Client: My target is a TRAM domain-containing protein from Natrialba, possibly just one domain of it: MTAIRDELAIAVGVGDRFCVEVAQCEGTLVATHPREGSPLDIAVVEGIDQLEGVPATPVEVEIEPRIVEDYVVGRLVAVDCSTPDLP

The starting binder is a nanobody: QVQLQESGGGLVQAGGSLRLSCAASGTSYIFAASGWYRQAPGKERELVAGIFLRGGTNYADSVKSRFTISRDNAKNTVYLQMNSLKPEDTAVYYCAAAGGRYDFREYWGQGTQVTVSS

Predicted complex (target, then binder):
């Protein structure tokens, strides 16, 4: 049996990593979730102590099983991530 | 404080229809994920249908095309429309929800019996 909490975790990608563009919204770094089917966008609120402002390039975040104000929590794991499949 | 309450269960003849409702109280927040589960005697509880805040739905193979999950956000209520019912659908049906405003916590209703007679 897959609990509804587990269905939510799968949908938002808990434990998965995504390369996302962030912007500041009301003092919080947020990103549109790259999965169209995700019920929540991402708040990047963990691992950010070393940032000196809003990153200008995409960052790699790992999704945590937590929610803040209608966002799923992301933990910053790397700055300046890039797509590996450039044409 | 947050409670889910199912209603709409009962006895129905095979081929009939029922509509289950799951009302959330103790919060005005709409859960990120909601779903219906069922458990027949001697069987494991199984997911019947799920619905996400942004409208995505999924269904167990055994109920596809016969059951429809939906949501009315103004009433903070999730529905399960069950058509073409079969005796095999007999079970206690449970509402579940997760992803409240501040947590990933899961909530369950107490269950409502659905019995489908031959």
């Amino acid at each position: 049996m897959t609990a509804i909490r587990d269905e939510l975790a799968i949908a938002v990608g808990v434990g998965d990593r995504f390369c996302v563009e962030v912007a500041q919204c009301e003092g919080t770094l947020v990103a549109t979730h790259p999965r169209e089917g995700s019920p929540l966008d991402i708040a990047v609120v963990e691992g950010i102590d070393q940032l000196e402002g809003v990153p200008a390039t995409p960052v790699e975040v790992e999704i945590e099983p937590r929610i803040v104000e209608d966002y799923v929590v992301g933990r910053l794991v790397a700055v300046d991530c890039s797509t590996p499949d450039l044409p | 404080q947050v409670q889910l309450q199912e209603s709409g269960g009962g006895l129905v003849q095979a081929g009939g229809s029922l509509r289950l409702s799951c009302a959330a109280s103790g919060t005005s927040y709409i859960f990120a994920a909601s779903g219906w589960y069922r458990q027949a005697p001697g069987k494991e509880r199984e997911l019947v249908a799920g619905i996400f805040l942004r409208g995505g739905t999924n269904y167990a193979d055994s109920v596809k095309s016969r059951f429809t999950i939906s949501r009315d956000n103004a009433k903070n209520t999730v529905y399960l429309q069950m058509n073409s019912l079969k005796p095999e659908d007999t079970a206690v049906y449970y509402c579940a929800a997760a992803g409240g405003r501040y947590d990933f916590r899961e909530y369950w209703g107490q269950g409502t019996q659905v019995t489908v007679s031959s």

Where does it sit?

Consultant: On the target's N-terminal helix and the neighboring loops and strands. Structures and binding effects alike come from computation rather than experiment. Numbering runs sequentially along each chain, not by an antibody scheme.

Client: Binder Ser34, Leu53 and Gly99 only graze the target, at Ile4, Pro39, and Leu8 and Ile67, respectively. Does Ser34Gly + Leu53Gln + Gly99His make a weaker binder?

Consultant: Yes, a far weaker one is predicted. No reliable pose emerges, and no single edit can be blamed.

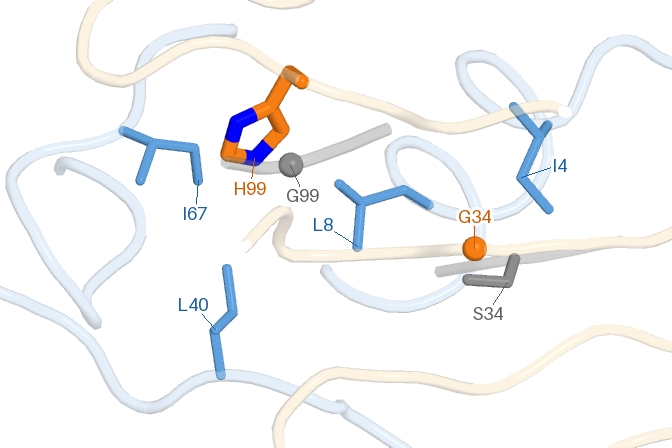
Gly99His and Ser34Gly near target Ile4, Leu8, Leu40 and Ile67, with old side chains gray, new ones orange and target residues blue. Here and below, any dashes link polar atoms that lie close in one sampled model; the text goes by what most predictions agree on, which may be fewer bonds.

Client: Binder Gly35 brushes target Ile4. How would Gly35Pro change engagement?

Consultant: It greatly weakens predicted engagement, leaving the pose uncertain. Proline may distort the strand supporting this face of the nanobody.

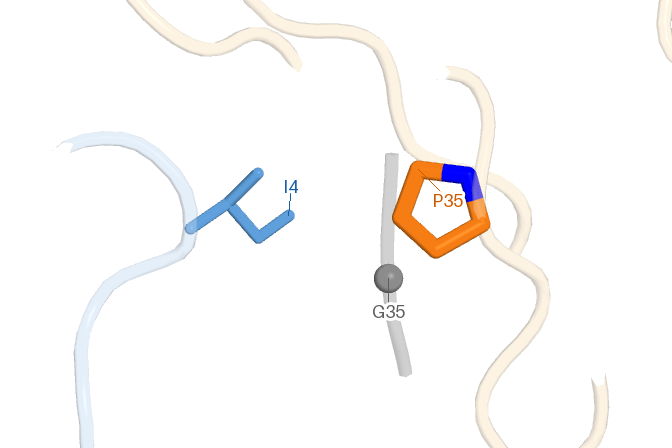
Gly35Pro beside target Ile4.

Client: Binder Ala32 rests against target Leu8 and Leu40. What happens to affinity with Ala32Met?

Consultant: Predicted affinity falls sharply. Methionine keeps both partners and reaches target Ile67, so the contacts don't explain the loss; perhaps the space is too tight.

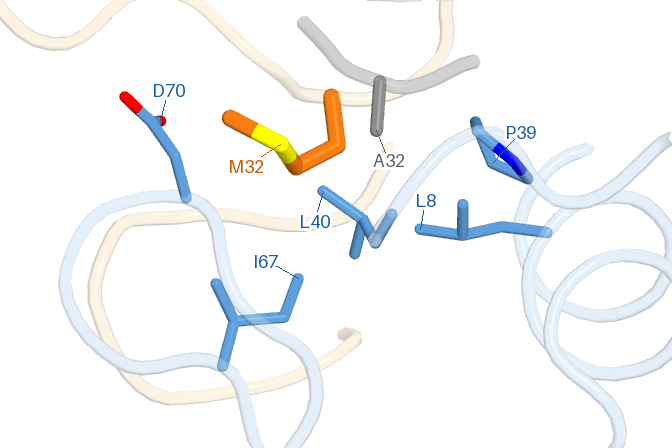
Ala32Met among target Leu8, Leu40 and Ile67.

Client: Binder Glu106 lies against target Ile4 and Arg5. Does Glu106Asp weaken binding?

Consultant: No, predicted binding is stronger, making this the running best. Aspartate keeps only Arg5. Binder Tyr37 trades a hydrogen bond to the backbone of target Thr2 for one to Ala3, which binder Trp108 now also touches. The shorter side chain may let the helix settle differently.

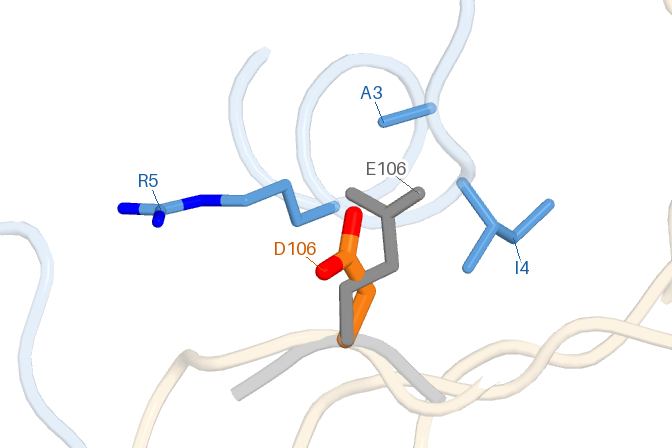
Glu106Asp with target Ala3, Ile4 and Arg5.

Client: In CDR2, Phe52 contacts target Glu7, Ala11 and Pro39. How would Phe52Leu change engagement?

Consultant: Modelled engagement is about the same, so the edit isn't kept. Leucine loses Glu7, while binder Ala32 and Leu53 pick up target Pro39. The aromatic ring seems dispensable.

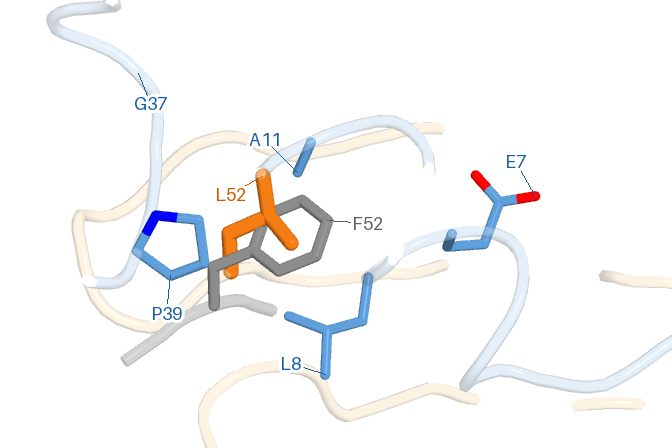
Phe52Leu near target Glu7, Ala11 and Pro39.

Client: Binder Ala33 touches target Leu8, and binder Asp103 skims target Ile67. What happens to affinity with Ala33Ile + Phe52Leu + Asp103Thr?

Consultant: Predicted affinity rises, and all three edits join the running best. Ile33 spans target Ile4, Glu7 and Leu8, Leu52 holds target Ala11 and Pro39, and Thr103 stays peripheral. Binder Phe104 also gains target Val12. Fuller hydrophobic packing of isoleucine on the helix is a plausible cause, though its effect isn't isolated.

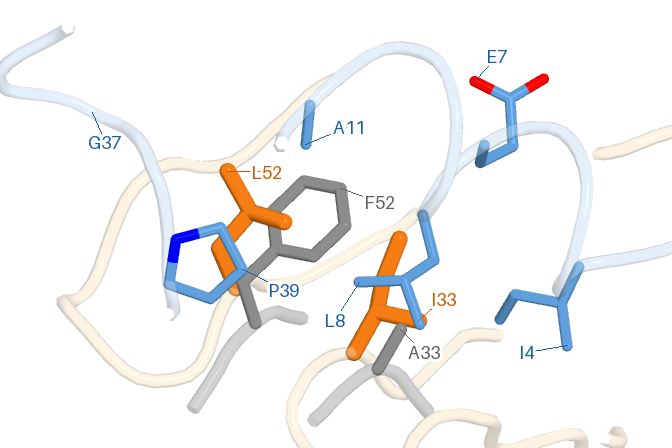
Phe52Leu and Ala33Ile with target Ile4, Glu7, Leu8, Ala11 and Pro39.

Client: With Ile33 covering those three helix residues, does Ile33Tyr make a weaker binder?

Consultant: Yes, much weaker in the prediction. Tyrosine meets the same residues, but binder Trp108 loses target Ala3, suggesting that the bulky ring displaces the helix.

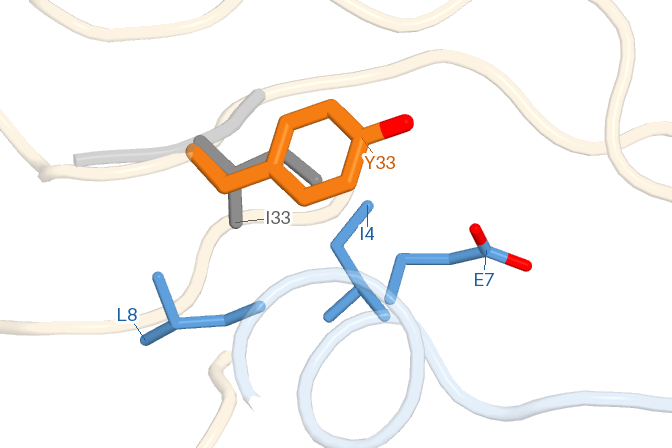
Ile33Tyr against target Ile4, Glu7 and Leu8.

Client: In CDR3, Tyr102 leans on target Glu69. How would Tyr102Asp change engagement?

Consultant: It strengthens computed engagement and enters the running best. Aspartate hydrogen-bonds to Glu69's backbone through both its own backbone and its side chain. Binder Arg101 loses its backbone bond and salt bridge to that residue, and binder Tyr29 swaps its hydrogen bond to target Asp70 for packing. The new backbone pairing apparently outweighs those losses.

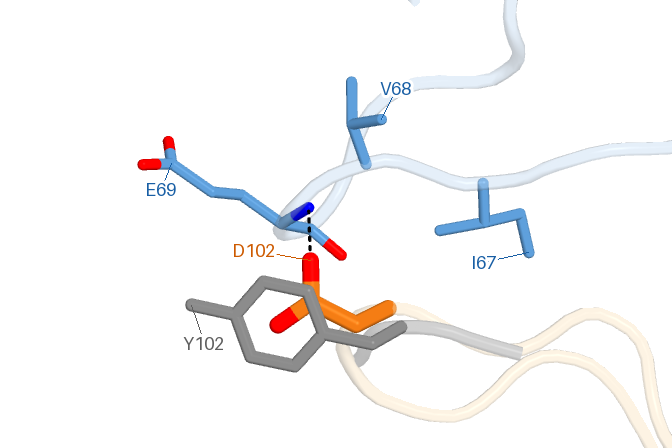
Tyr102Asp beside target Ile67, Val68 and Glu69.

Client: Binder Ala32 now touches target Leu8, Pro39 and Leu40, binder Ala96 meets target Ile4, and Asp102 has those backbone bonds. What happens to affinity with Ala32Trp + Ala96Asn + Asp102Arg?

Consultant: Expected affinity drops steeply, with no dependable pose. Crowding at binder position 32 would fit the methionine result, but any of the three could contribute.

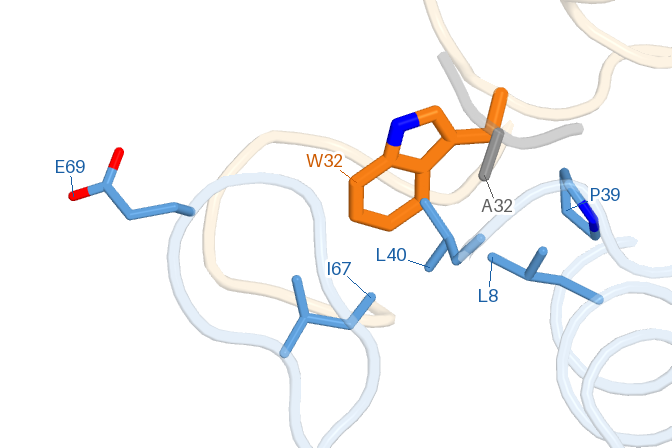
Ala32Trp near target Leu8, Pro39 and Leu40.

Client: Binder Gly99 lightly contacts target Leu8 and Ile67. Does Gly99Phe weaken binding?

Consultant: Yes, predicted binding is far weaker. The ring finds no lasting partner, and binder Asp102 loses its backbone-to-backbone bond with target Glu69. Glycine probably permits a CDR3 shape that phenylalanine disrupts.

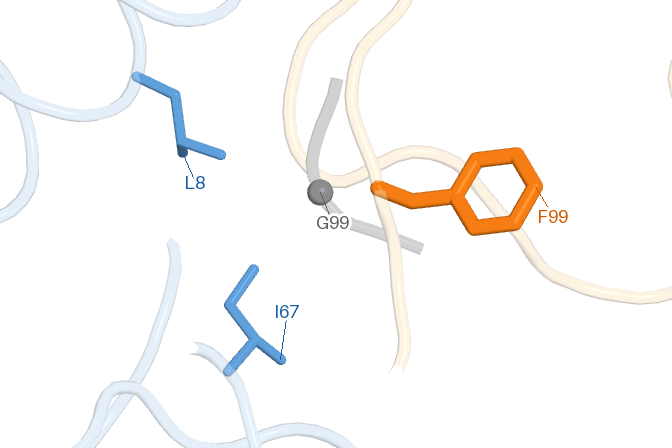
Gly99Phe with target Leu8 and Ile67.

Client: Binder Ala98 nestles against target Ile4, Arg5 and Leu8. How would Ala98Val change engagement?

Consultant: It weakens modelled engagement severely. Valine keeps those neighbors, but three framework contacts go: Tyr37's hydrogen bond to target Ile4, Leu47's contact with target Glu7, and Trp108's with target Ala3. The branched side chain may lever the helix away.

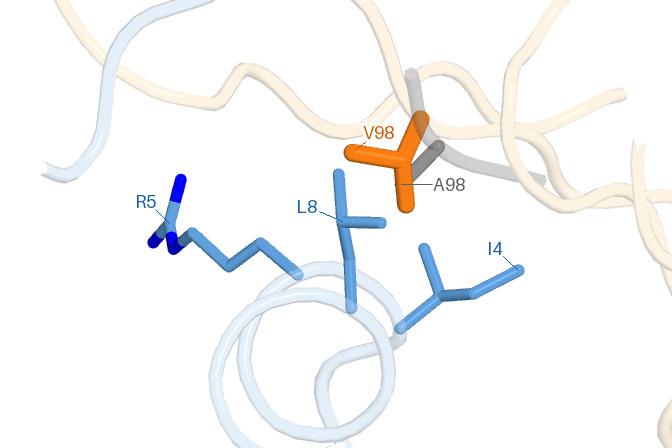
Ala98Val against target Ile4, Arg5 and Leu8.

Client: Binder Ala97 hardly reaches target Ile4. What happens to affinity with Ala97Val?

Consultant: Predicted affinity holds about steady, and the running best keeps alanine. Valine's contact is equally marginal, so its extra bulk probably points away from the interface.

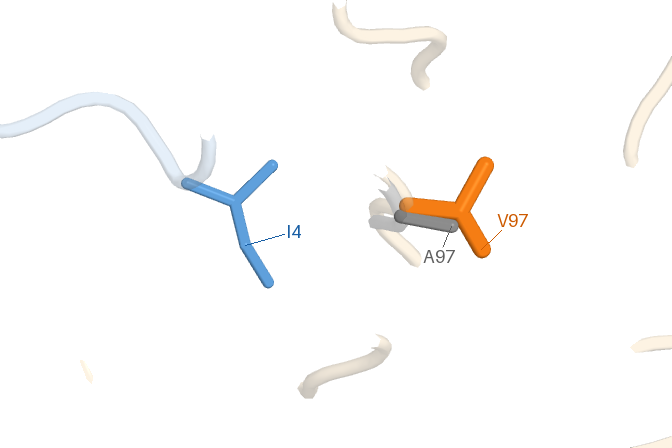
Ala97Val near target Ile4.

Client: Back at binder Ala98, against target Ile4, Arg5 and Leu8, does Ala98Tyr make a weaker binder?

Consultant: Yes, far weaker by prediction, with no trustworthy placement. As with valine, there seems to be too little room.

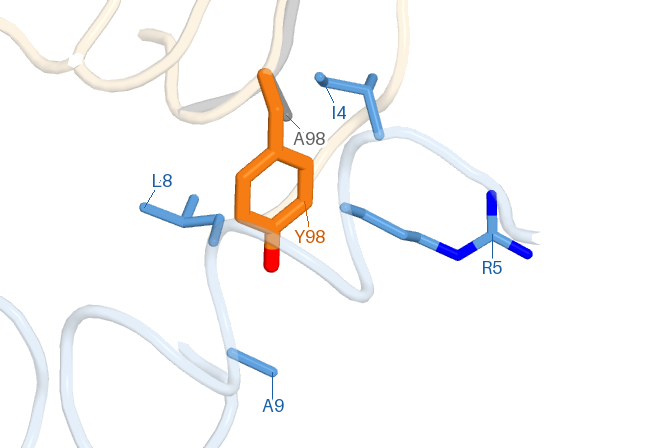
Ala98Tyr laid onto the earlier design's pose, with target Ile4, Arg5, Leu8 and Ala9.

Client: Binder Asp102 bonds to target Glu69's backbone. How would Asp102Asn change engagement?

Consultant: It leaves computed engagement essentially unchanged, so aspartate stays. Asparagine makes both hydrogen bonds, suggesting that geometry matters more than charge. Binder Arg101 regains its salt bridge to target Glu69 without evident benefit.

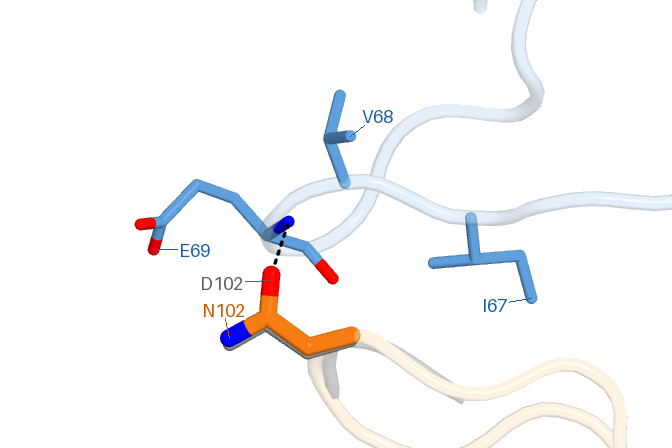
Asp102Asn alongside target Ile67, Val68 and Glu69.

Client: And what happens to affinity when Asp102Ile replaces that same hydrogen-bonding aspartate?

Consultant: Predicted affinity falls. Isoleucine only grazes target Ile67 and Glu69, and both bonds disappear, although binder Arg101 resumes its backbone pairing. A branched, nonpolar side chain seems poorly suited to this stretch of target backbone.

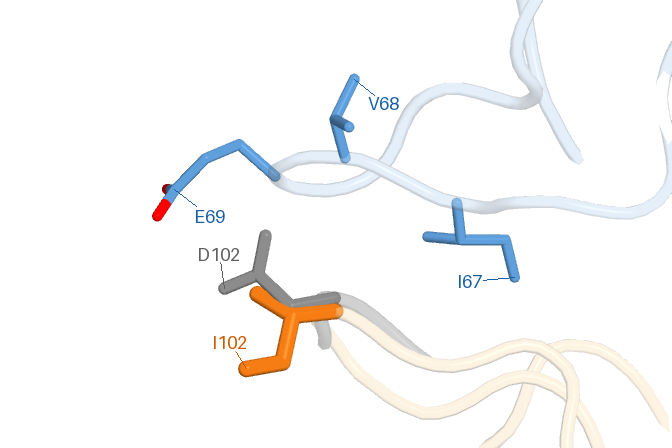
Asp102Ile near target Ile67, Val68 and Glu69.

Client: Binder Asp106 rests on target Arg5. Does Asp106Asn weaken binding?

Consultant: No, predicted binding is about the same, and the edit isn't carried forward. Asparagine adds hydrogen bonds to the backbone of target Ile4 and Arg5, while binder Phe104 loses target Val12 and Val14. Given glutamate's poorer showing, short length appears more important here than charge.

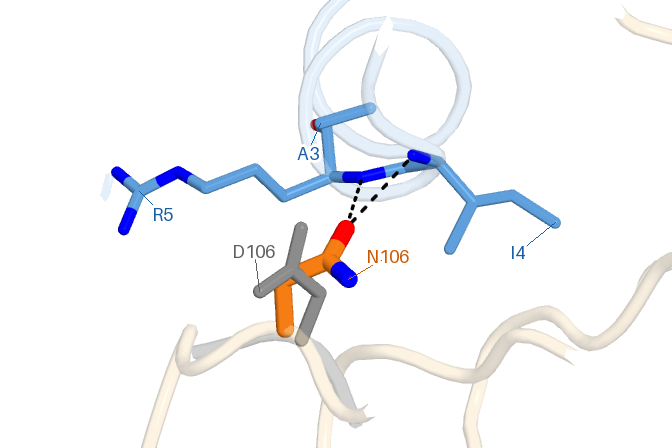
Asp106Asn with target Ala3, Ile4 and Arg5.

Client: Which design is best overall?

Consultant: The one carrying Ala33Ile + Phe52Leu + Tyr102Asp + Asp103Thr + Glu106Asp. It has a confidently modelled interface and is predicted to bind far better than the start: QVQLQESGGGLVQAGGSLRLSCAASGTSYIFAISGWYRQAPGKERELVAGILLRGGTNYADSVKSRFTISRDNAKNTVYLQMNSLKPEDTAVYYCAAAGGRDTFRDYWGQGTQVTVSS

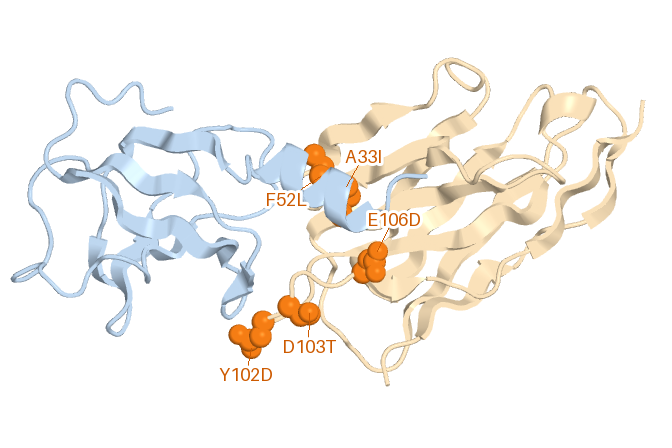
The whole final complex, with the target pale blue, the binder pale orange and side chains that differ from the start as orange spheres.

Client: What does this target want from a binder?

Consultant: The predictions favor a snug hydrophobic surface around target Ile4 and Leu8. On the binder, that means alanine at 32 and 98, and probably a medium aliphatic side chain at 33, supported by Tyr37, Leu47, Ala96 and Trp108. Position 52 accepts leucine or phenylalanine. Binder Phe104 reaches across the target's helix and strand, and binder Arg54 forms a salt bridge with target Asp41, though no edit tests either.

They also favor short polar residues, aspartate or asparagine, at binder 102 for target Glu69's backbone and at binder 106 beside target Arg5. They disfavor extra bulk at binder 32 and 98, tyrosine at 33, proline or phenylalanine in place of the glycines at 35 and 99 respectively, and isoleucine at 102.